The target was PTS sugar transporter subunit IIB, from the Terrabacteria group.

Target sequence: MPVKTIMLVCNAGMSTSMLVNKMNQVVEKENKEYTIFAVSSSRVQEEIASKNIDLILLGPQIRYMEDSIKSQVGDVPVHVIDMLDYGTMNAAHVLQTVEDYIMKDDTNE

Starting minibinder sequence: SIIEDLRKIVEKLKDMKENMSPEEYEKPLEQIIATIDILQAEGKGNKEFLKIVIKALEIVLEMVTDPEQKEEAKEYIEDERKLLAAQ

Modelled complex:
């Protein structure tokens, strides 16, 4: 199966990098094929131009940027992380939500 | 209120720092950091709120052990101090 690339977007704070690390731990433990990383919102266009991004996730604290980011990235899906999952650092459920989005957009179950 | 929630976080951080080892507080500290980030976004532009956010982050800086997290906390504090000074 092709590796899917997931980009988390943040601005201020330190919790998105913690969530990415926890999500990568789940990916490794479950032998899944995802590349997961975080960038600041100012680098979104640069990353889209240089990489094949399959899904973009926004921390809930930058939800106000959702429309702006969607306008920058074309057809790449953009979704805001659930506030409860984010506040509890529930990386497994965030990853499950990622899988649901990718299955919906990419292939039949 | 948001300000009262953040004051409770400061008191909880002080209690955890005083009464728990780093191994014991690692996971609840991560959740508190995520909560601070969410509350910070809701409280932008409030001077009193910024002062309390900075106080909470200063305790977080003392409690995190990972060098990257220490650097991230320092940058966060500096950014919040700039916002406060611009008020």
């Amino acid at each position: 199966m092709p590796v899917k690339t997931i980009m988390l977007v943040c601005n201020a704070g330190m919790s998105t990098s913690m969530l990415v690390n926890k999500m990568n731990q789940v990916v490794e433990k479950e032998n899944k094929e995802y590349t997961i990383f975080a960038v600041s919102s100012s680098r979104v266009q640069e990353e889209i131009a240089s990489k094949n991004i399959d899904l973009i996730l926004l921390g809930p604290q930058i939800r106000y940027m959702e429309d702006s980011i969607k306008s920058q990235v074309g057809d790449v899906p953009v979704h805001v992380i659930d506030m409860l999952d984010y506040g509890t650092m529930n990386a497994a459920h965030v990853l499950q939500t990622v899988e649901d989005y990718i299955m919906k957009d990419d292939t039949n179950e | 209120s948001i300000i009262e929630d953040l004051r409770k976080i400061v008191e909880k951080l002080k209690d955890m720092k005083e009464n728990m080892s780093p191994e014991e507080y690692e996971k609840p500290l991560e959740q508190i950091i995520a909560t601070i980030d969410i509350l910070q976004a809701e409280g932008k532009g409030n001077k009193e709120f910024l002062k309390i956010v900075i106080k909470a982050l200063e305790i977080v800086l003392e409690m995190v052990t990972d060098p990257e997290q220490k650097e991230e906390a320092k940058e966060y504090i500096e950014d919040e101090r700039k916002l406060l000074a611009a008020q």

Every structure and effect described here came from comparing computer predictions, and none was measured.

It was through E30D/I33V/Y76W that the binder was first modified, and its predicted affinity fell. In the parent sequence, Glu30 on helix 2 formed a salt bridge with the target's Lys22 and lay against Met18. The binder's Ile33 touched target Met14, Ser15 and Met18, while its Tyr76, on helix 4, covered Gly13 and Met14. The variant could not be placed reliably on the target, so the cause remained open.

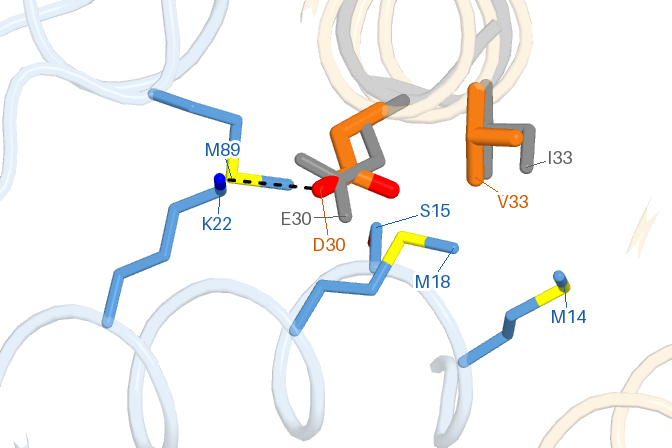
I33V and E30D near target Met14, Ser15, Met18 and Lys22, with old side chains gray, new ones orange and target residues blue. Each close-up shows one of several predicted models, with close polar atoms joined by dashes; the text goes by what most predictions agree on, which may be fewer bonds.

What the E72A/Y76F variant did to predicted binding, relative to the parent sequence, was reduce it sharply. The binder's Glu72 had hydrogen-bonded to target Ser17, which an alanine side chain cannot do, and phenylalanine kept the ring of Tyr76 but dropped its hydroxyl. Either loss may have mattered, and no trustworthy complex emerged to distinguish them.

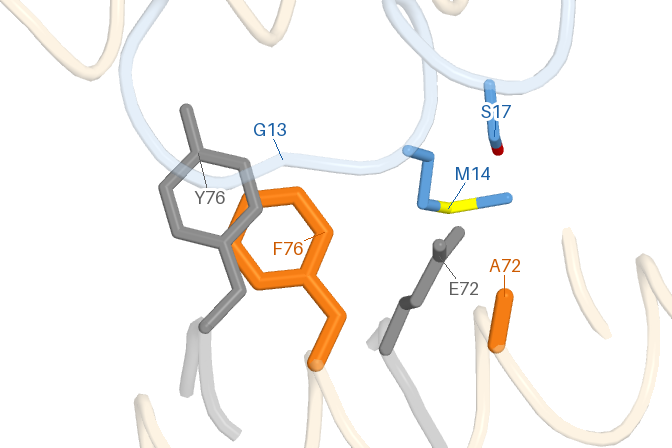
Y76F and E72A beside target Gly13, Met14 and Ser17.

According to the prediction, E30K/D37E/A41P made the binder much worse at holding the target, and its position became uncertain. Lysine put a positive charge where the binder had paired with target Lys22. The binder's Asp37 had hydrogen-bonded to the backbone of Met14 and Ser15 and to the Ser15 side chain, an arrangement that a longer glutamate might not fit. Its Ala41 had rested on target Gln61. No single change could be blamed.

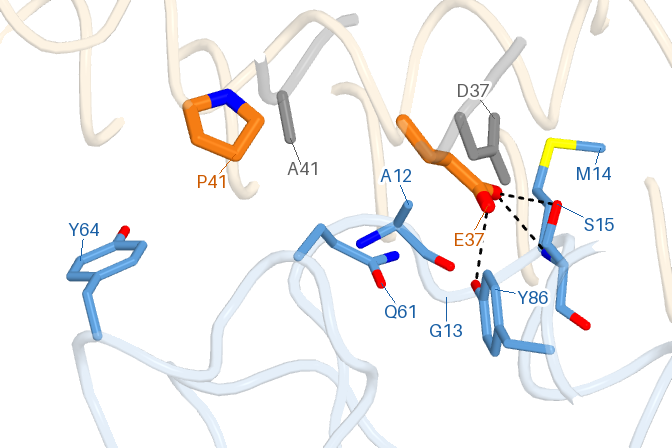
D37E and A41P with target Gly13, Met14, Ser15 and Gln61.

In the presence of D37M/A73H/Y76M, modelled binding appeared greatly diminished, with no well-defined arrangement of the two proteins. Methionine could not reproduce the hydrogen bonds of the binder's Asp37. Ala73 and Tyr76 had both lain against target Met14, so enlarging one and removing the other's ring may also have spoiled the fit.

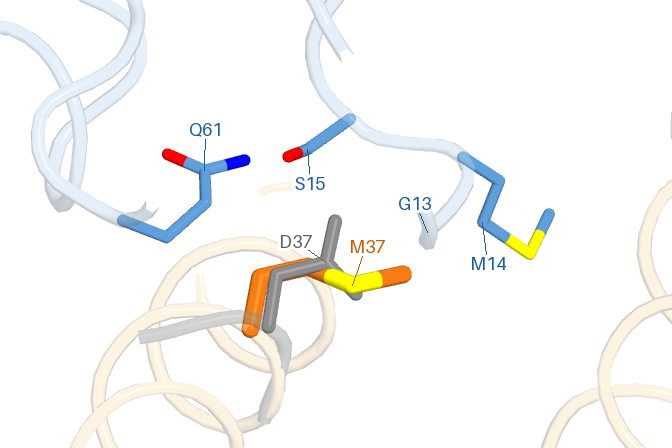
D37M near target Gly13, Met14 and Ser15, with the variant laid onto the earlier design's pose.

With E30L/A41L/K44R, the binder was predicted to grip the target far worse. Leucine gave up the charge that paired Glu30 with target Lys22, and a second leucine added bulk where Ala41 met target Gln61. Lys44, in a binder loop, had only grazed target Tyr64. The first two changes seemed likelier causes, although the model was too uncertain to show new contacts.

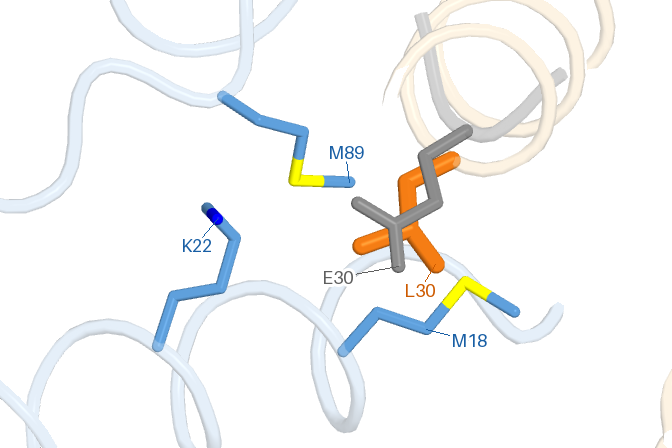
E30L among target Met18, Lys22 and Met89.

E30Q/A41W/Y76T modified the binder next, and its computed affinity fell steeply. Glutamine resembled Glu30 in shape but could not form a salt bridge with target Lys22. Tryptophan put a large ring beside target Gln61, and threonine offered little to cover Gly13 and Met14. Again no dependable complex formed, and the effects could not be separated.

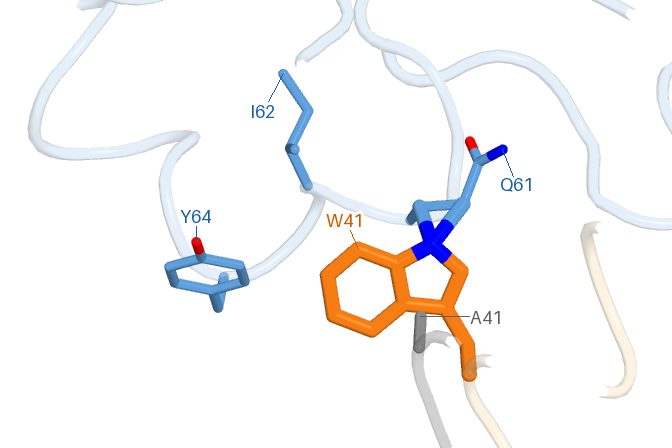
A41W beside target Gln61, Ile62 and Tyr64.

What A34K did to predicted binding was reduce it drastically. The binder's Ala34 had nestled against target Tyr86, Gly87 and Met89, whereas the lysine variant found no convincing placement. Because this change came alone, the loss could be assigned to it. A long, charged side chain probably did not fit that close, largely nonpolar site.

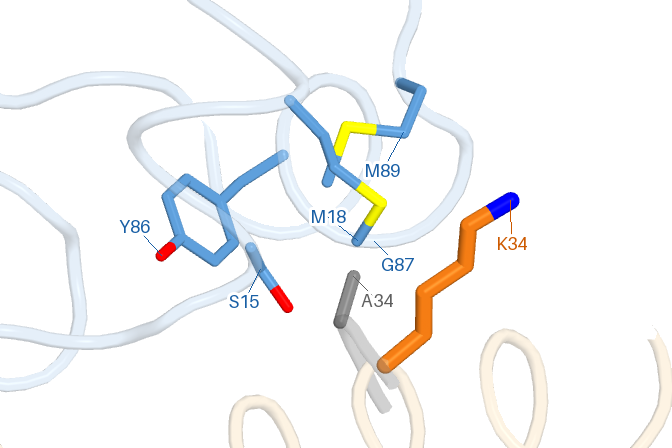
A34K among target Tyr86, Gly87 and Met89.

The prediction indicated that S1N/I33V/V53L left the binder no better or worse at holding the target. Binder positions 1 and 53 made no consistent contact before or after. Val33, one carbon smaller than isoleucine, still reached target Met14, Ser15 and Met18. The starting design remained the parent sequence.

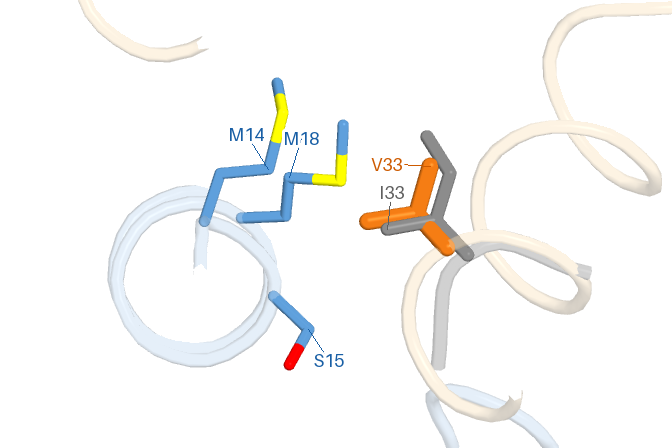
I33V against target Met14, Ser15 and Met18.

In the presence of Q31G, computed binding appeared diminished. The binder's Gln31 had leaned on target Thr88 and hydrogen-bonded to its backbone, and the variant had no clear position on the target. Glycine removed the side chain responsible for both contacts and may also have loosened helix 2.

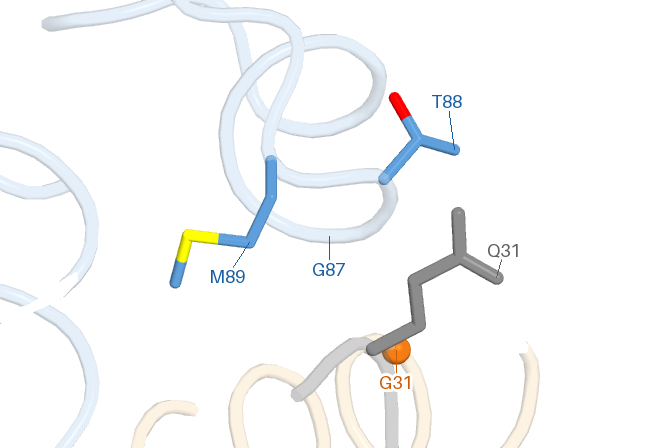
Q31G near target Gly87, Thr88 and Met89.

With Q69Y, the binder gripped the target better in the model. Gln69, on helix 4, had touched only target Met14. Tyrosine reached both Met14 and Met18 and hydrogen-bonded to Asn21, while the binder's Glu30 gained packing against Lys22. An aromatic ring suits flexible, nonpolar methionines, and pairing it with a polar tip plausibly explained the gain. This variant became the parent sequence.

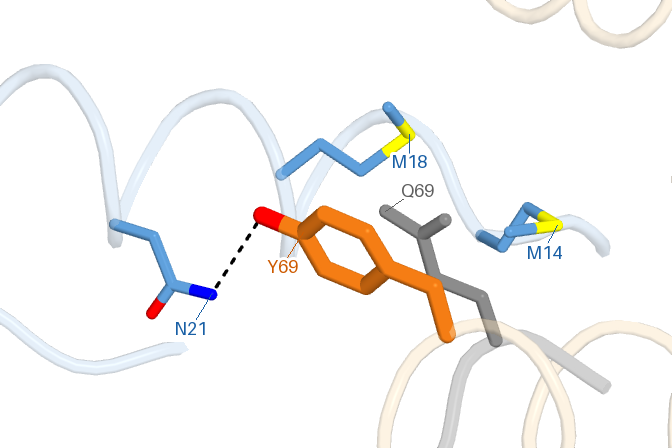
Q69Y with target Met14, Met18 and Asn21.

The new parent sequence was modified through I33V alone, and its predicted affinity held steady. Valine again preserved the contacts with target Met14, Ser15 and Met18, suggesting that the extra carbon of isoleucine contributed little. The change was not kept from this variant.

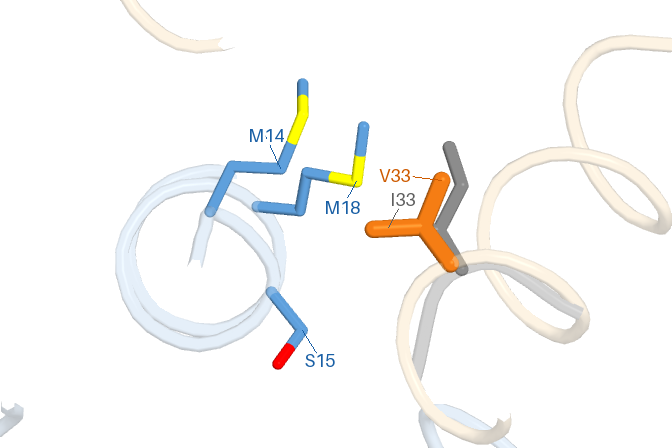
I33V, as a single change, beside target Met14, Ser15 and Met18.

What the D5A/K27D/I33V variant did to expected binding was improve it. Lys27, on the binder's helix 2, had made no lasting contact, but Asp27 formed a salt bridge with target Lys22. Position 5 stayed out of the interface, and Val33 kept the same partners. The gain came even though the binder's Glu30 stopped packing against Lys22 and its Ile38 against Tyr86. The charge reversal was the likeliest explanation, though it was never tested alone. All three changes were carried forward.

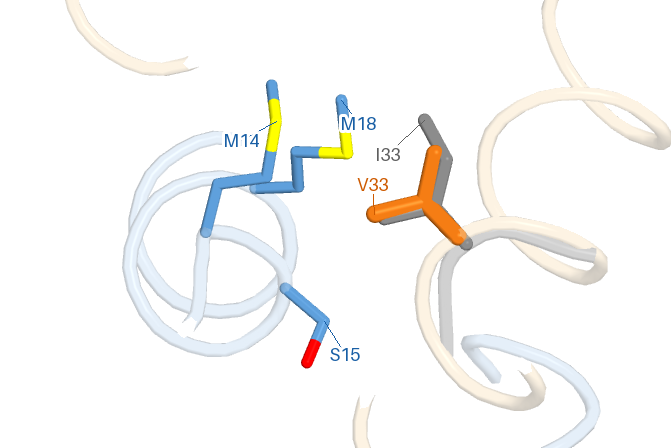
I33V, from the D5A/K27D/I33V variant, against target Met14, Ser15 and Met18.

According to the prediction, I32L/E68Q made the binder better at holding the target. Binder position 32 had no regular target partner with either side chain. On helix 4, Glu68 had none either, while Gln68 just brushed target Ser17 and Asn21. A neutral amide could suit those polar residues, but such faint contacts did not clearly explain the gain. Both changes entered the parent sequence.

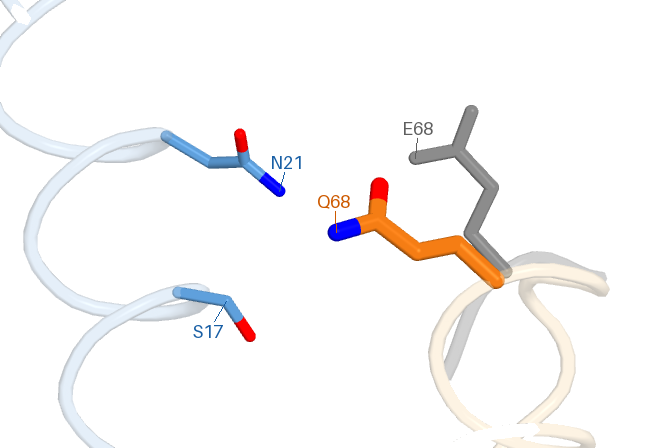
E68Q near target Ser17 and Asn21.

In the presence of Q31H, modelled binding appeared weaker. The binder's His31 retained glutamine's packing on target Thr88 and the hydrogen bond to its backbone, and it even added contact with Met89. The contacts therefore did not account for the decline, and Gln31 stayed.

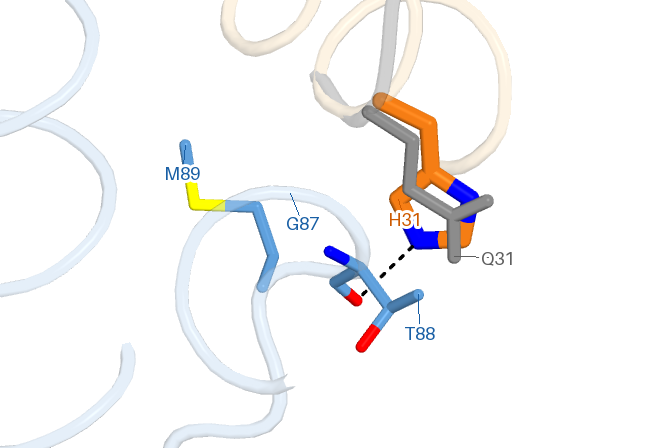
Q31H beside target Gly87, Thr88 and Met89.

With A41P, the binder was predicted to grip the target better, and the change was kept. Proline rested on target Gln61 just as alanine had, so no new partner explained the result. Its compact ring may have fitted more snugly or shaped the end of helix 2. The earlier loss with E30K/D37E/A41P thus probably arose from the other two changes.

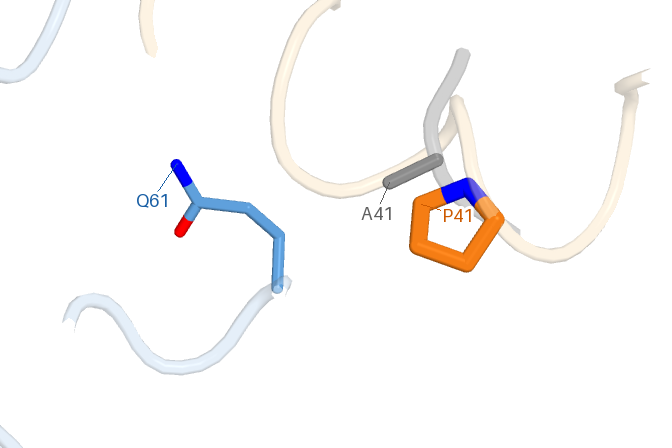
A41P against target Gln61.

When the binder was modified through E30K/E72P/Y76K, its predicted affinity plunged and no credible complex remained. In the parent sequence, Glu30 touched target Met18 and Met89 and paired with Lys22, which a lysine would be expected to repel. Glu72 had contacted target Met14 and Ser17, and proline both removed its hydrogen bond and risked bending helix 4. Lys76 replaced the ring over Gly13 and Met14 with a charged chain. Any of these could have contributed.

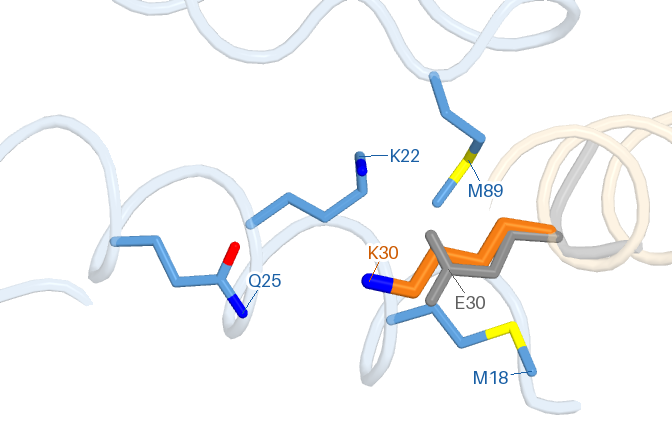
E30K near target Met18, Lys22 and Met89, with the variant laid onto the earlier design's pose.

What E30P/Y69H did to computed binding was reduce it severely, leaving the binder's placement unresolved. Proline abolished the salt bridge from Glu30 to target Lys22 and may have distorted helix 2. Histidine, smaller and more polar than Tyr69, may have been unable to span target Met14, Met18 and Asn21. Neither change was isolated, and neither was kept.

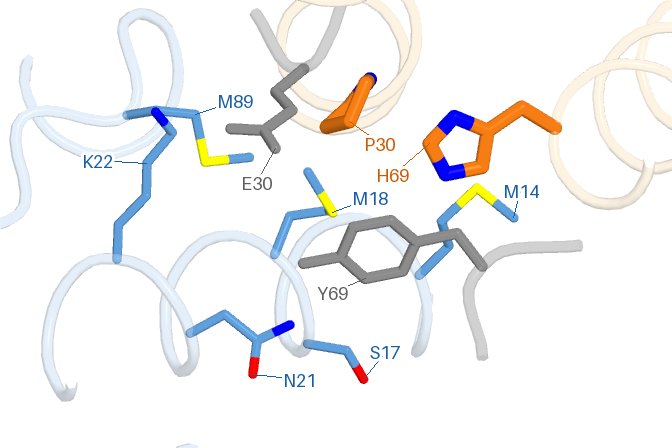
E30P and Y69H with target Met14, Met18, Asn21 and Lys22.

The best design overall carried D5A/K27D/I32L/I33V/Q69Y/E68Q/A41P. It was predicted to bind far better than the starting design, through a confidently modelled interface.

Final sequence: SIIEALRKIVEKLKDMKENMSPEEYEDPLEQLVATIDILQPEGKGNKEFLKIVIKALEIVLEMVTDPQYKEEAKEYIEDERKLLAAQ

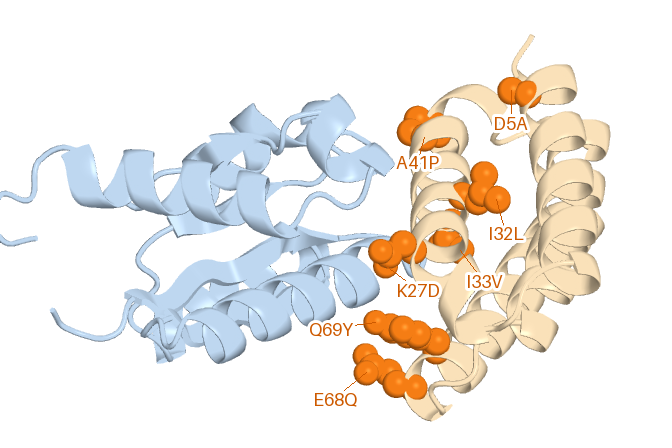
The whole final complex, with the target pale blue, the binder pale orange and side chains that differ from the start as orange spheres.

Taken together, the predictions favored nonpolar cover for the target's Met14 and Met18, surrounded by well-placed polar groups. On the binder, that meant valine or isoleucine at 33, alanine at 73 and tyrosine at 69 and 76, with Tyr69 also hydrogen-bonding to Asn21. The acidic Asp27 and Glu30 faced target Lys22, and Asp37 held the backbone of Met14 and Ser15. In the final model, the binder's Gln68 hydrogen-bonded to Ser17 and Asn21, and its Glu72 to Ser17. Across the interface, the predictions favored Gln31 against target Thr88, a small Ala34 against Tyr86 and Pro41 against Gln61, with Ile38 lying on Met83 and Tyr86.

The clearest things to avoid were lysine at binder position 34 and glycine or histidine at 31, each of which lowered predicted binding on its own. Every variant that replaced Glu30, Asp37, Glu72 or Tyr76, or put a bulky residue at 41 or 73, also fared worse. Those changes always came with others, so the predictions favored avoiding them without establishing the cost of each.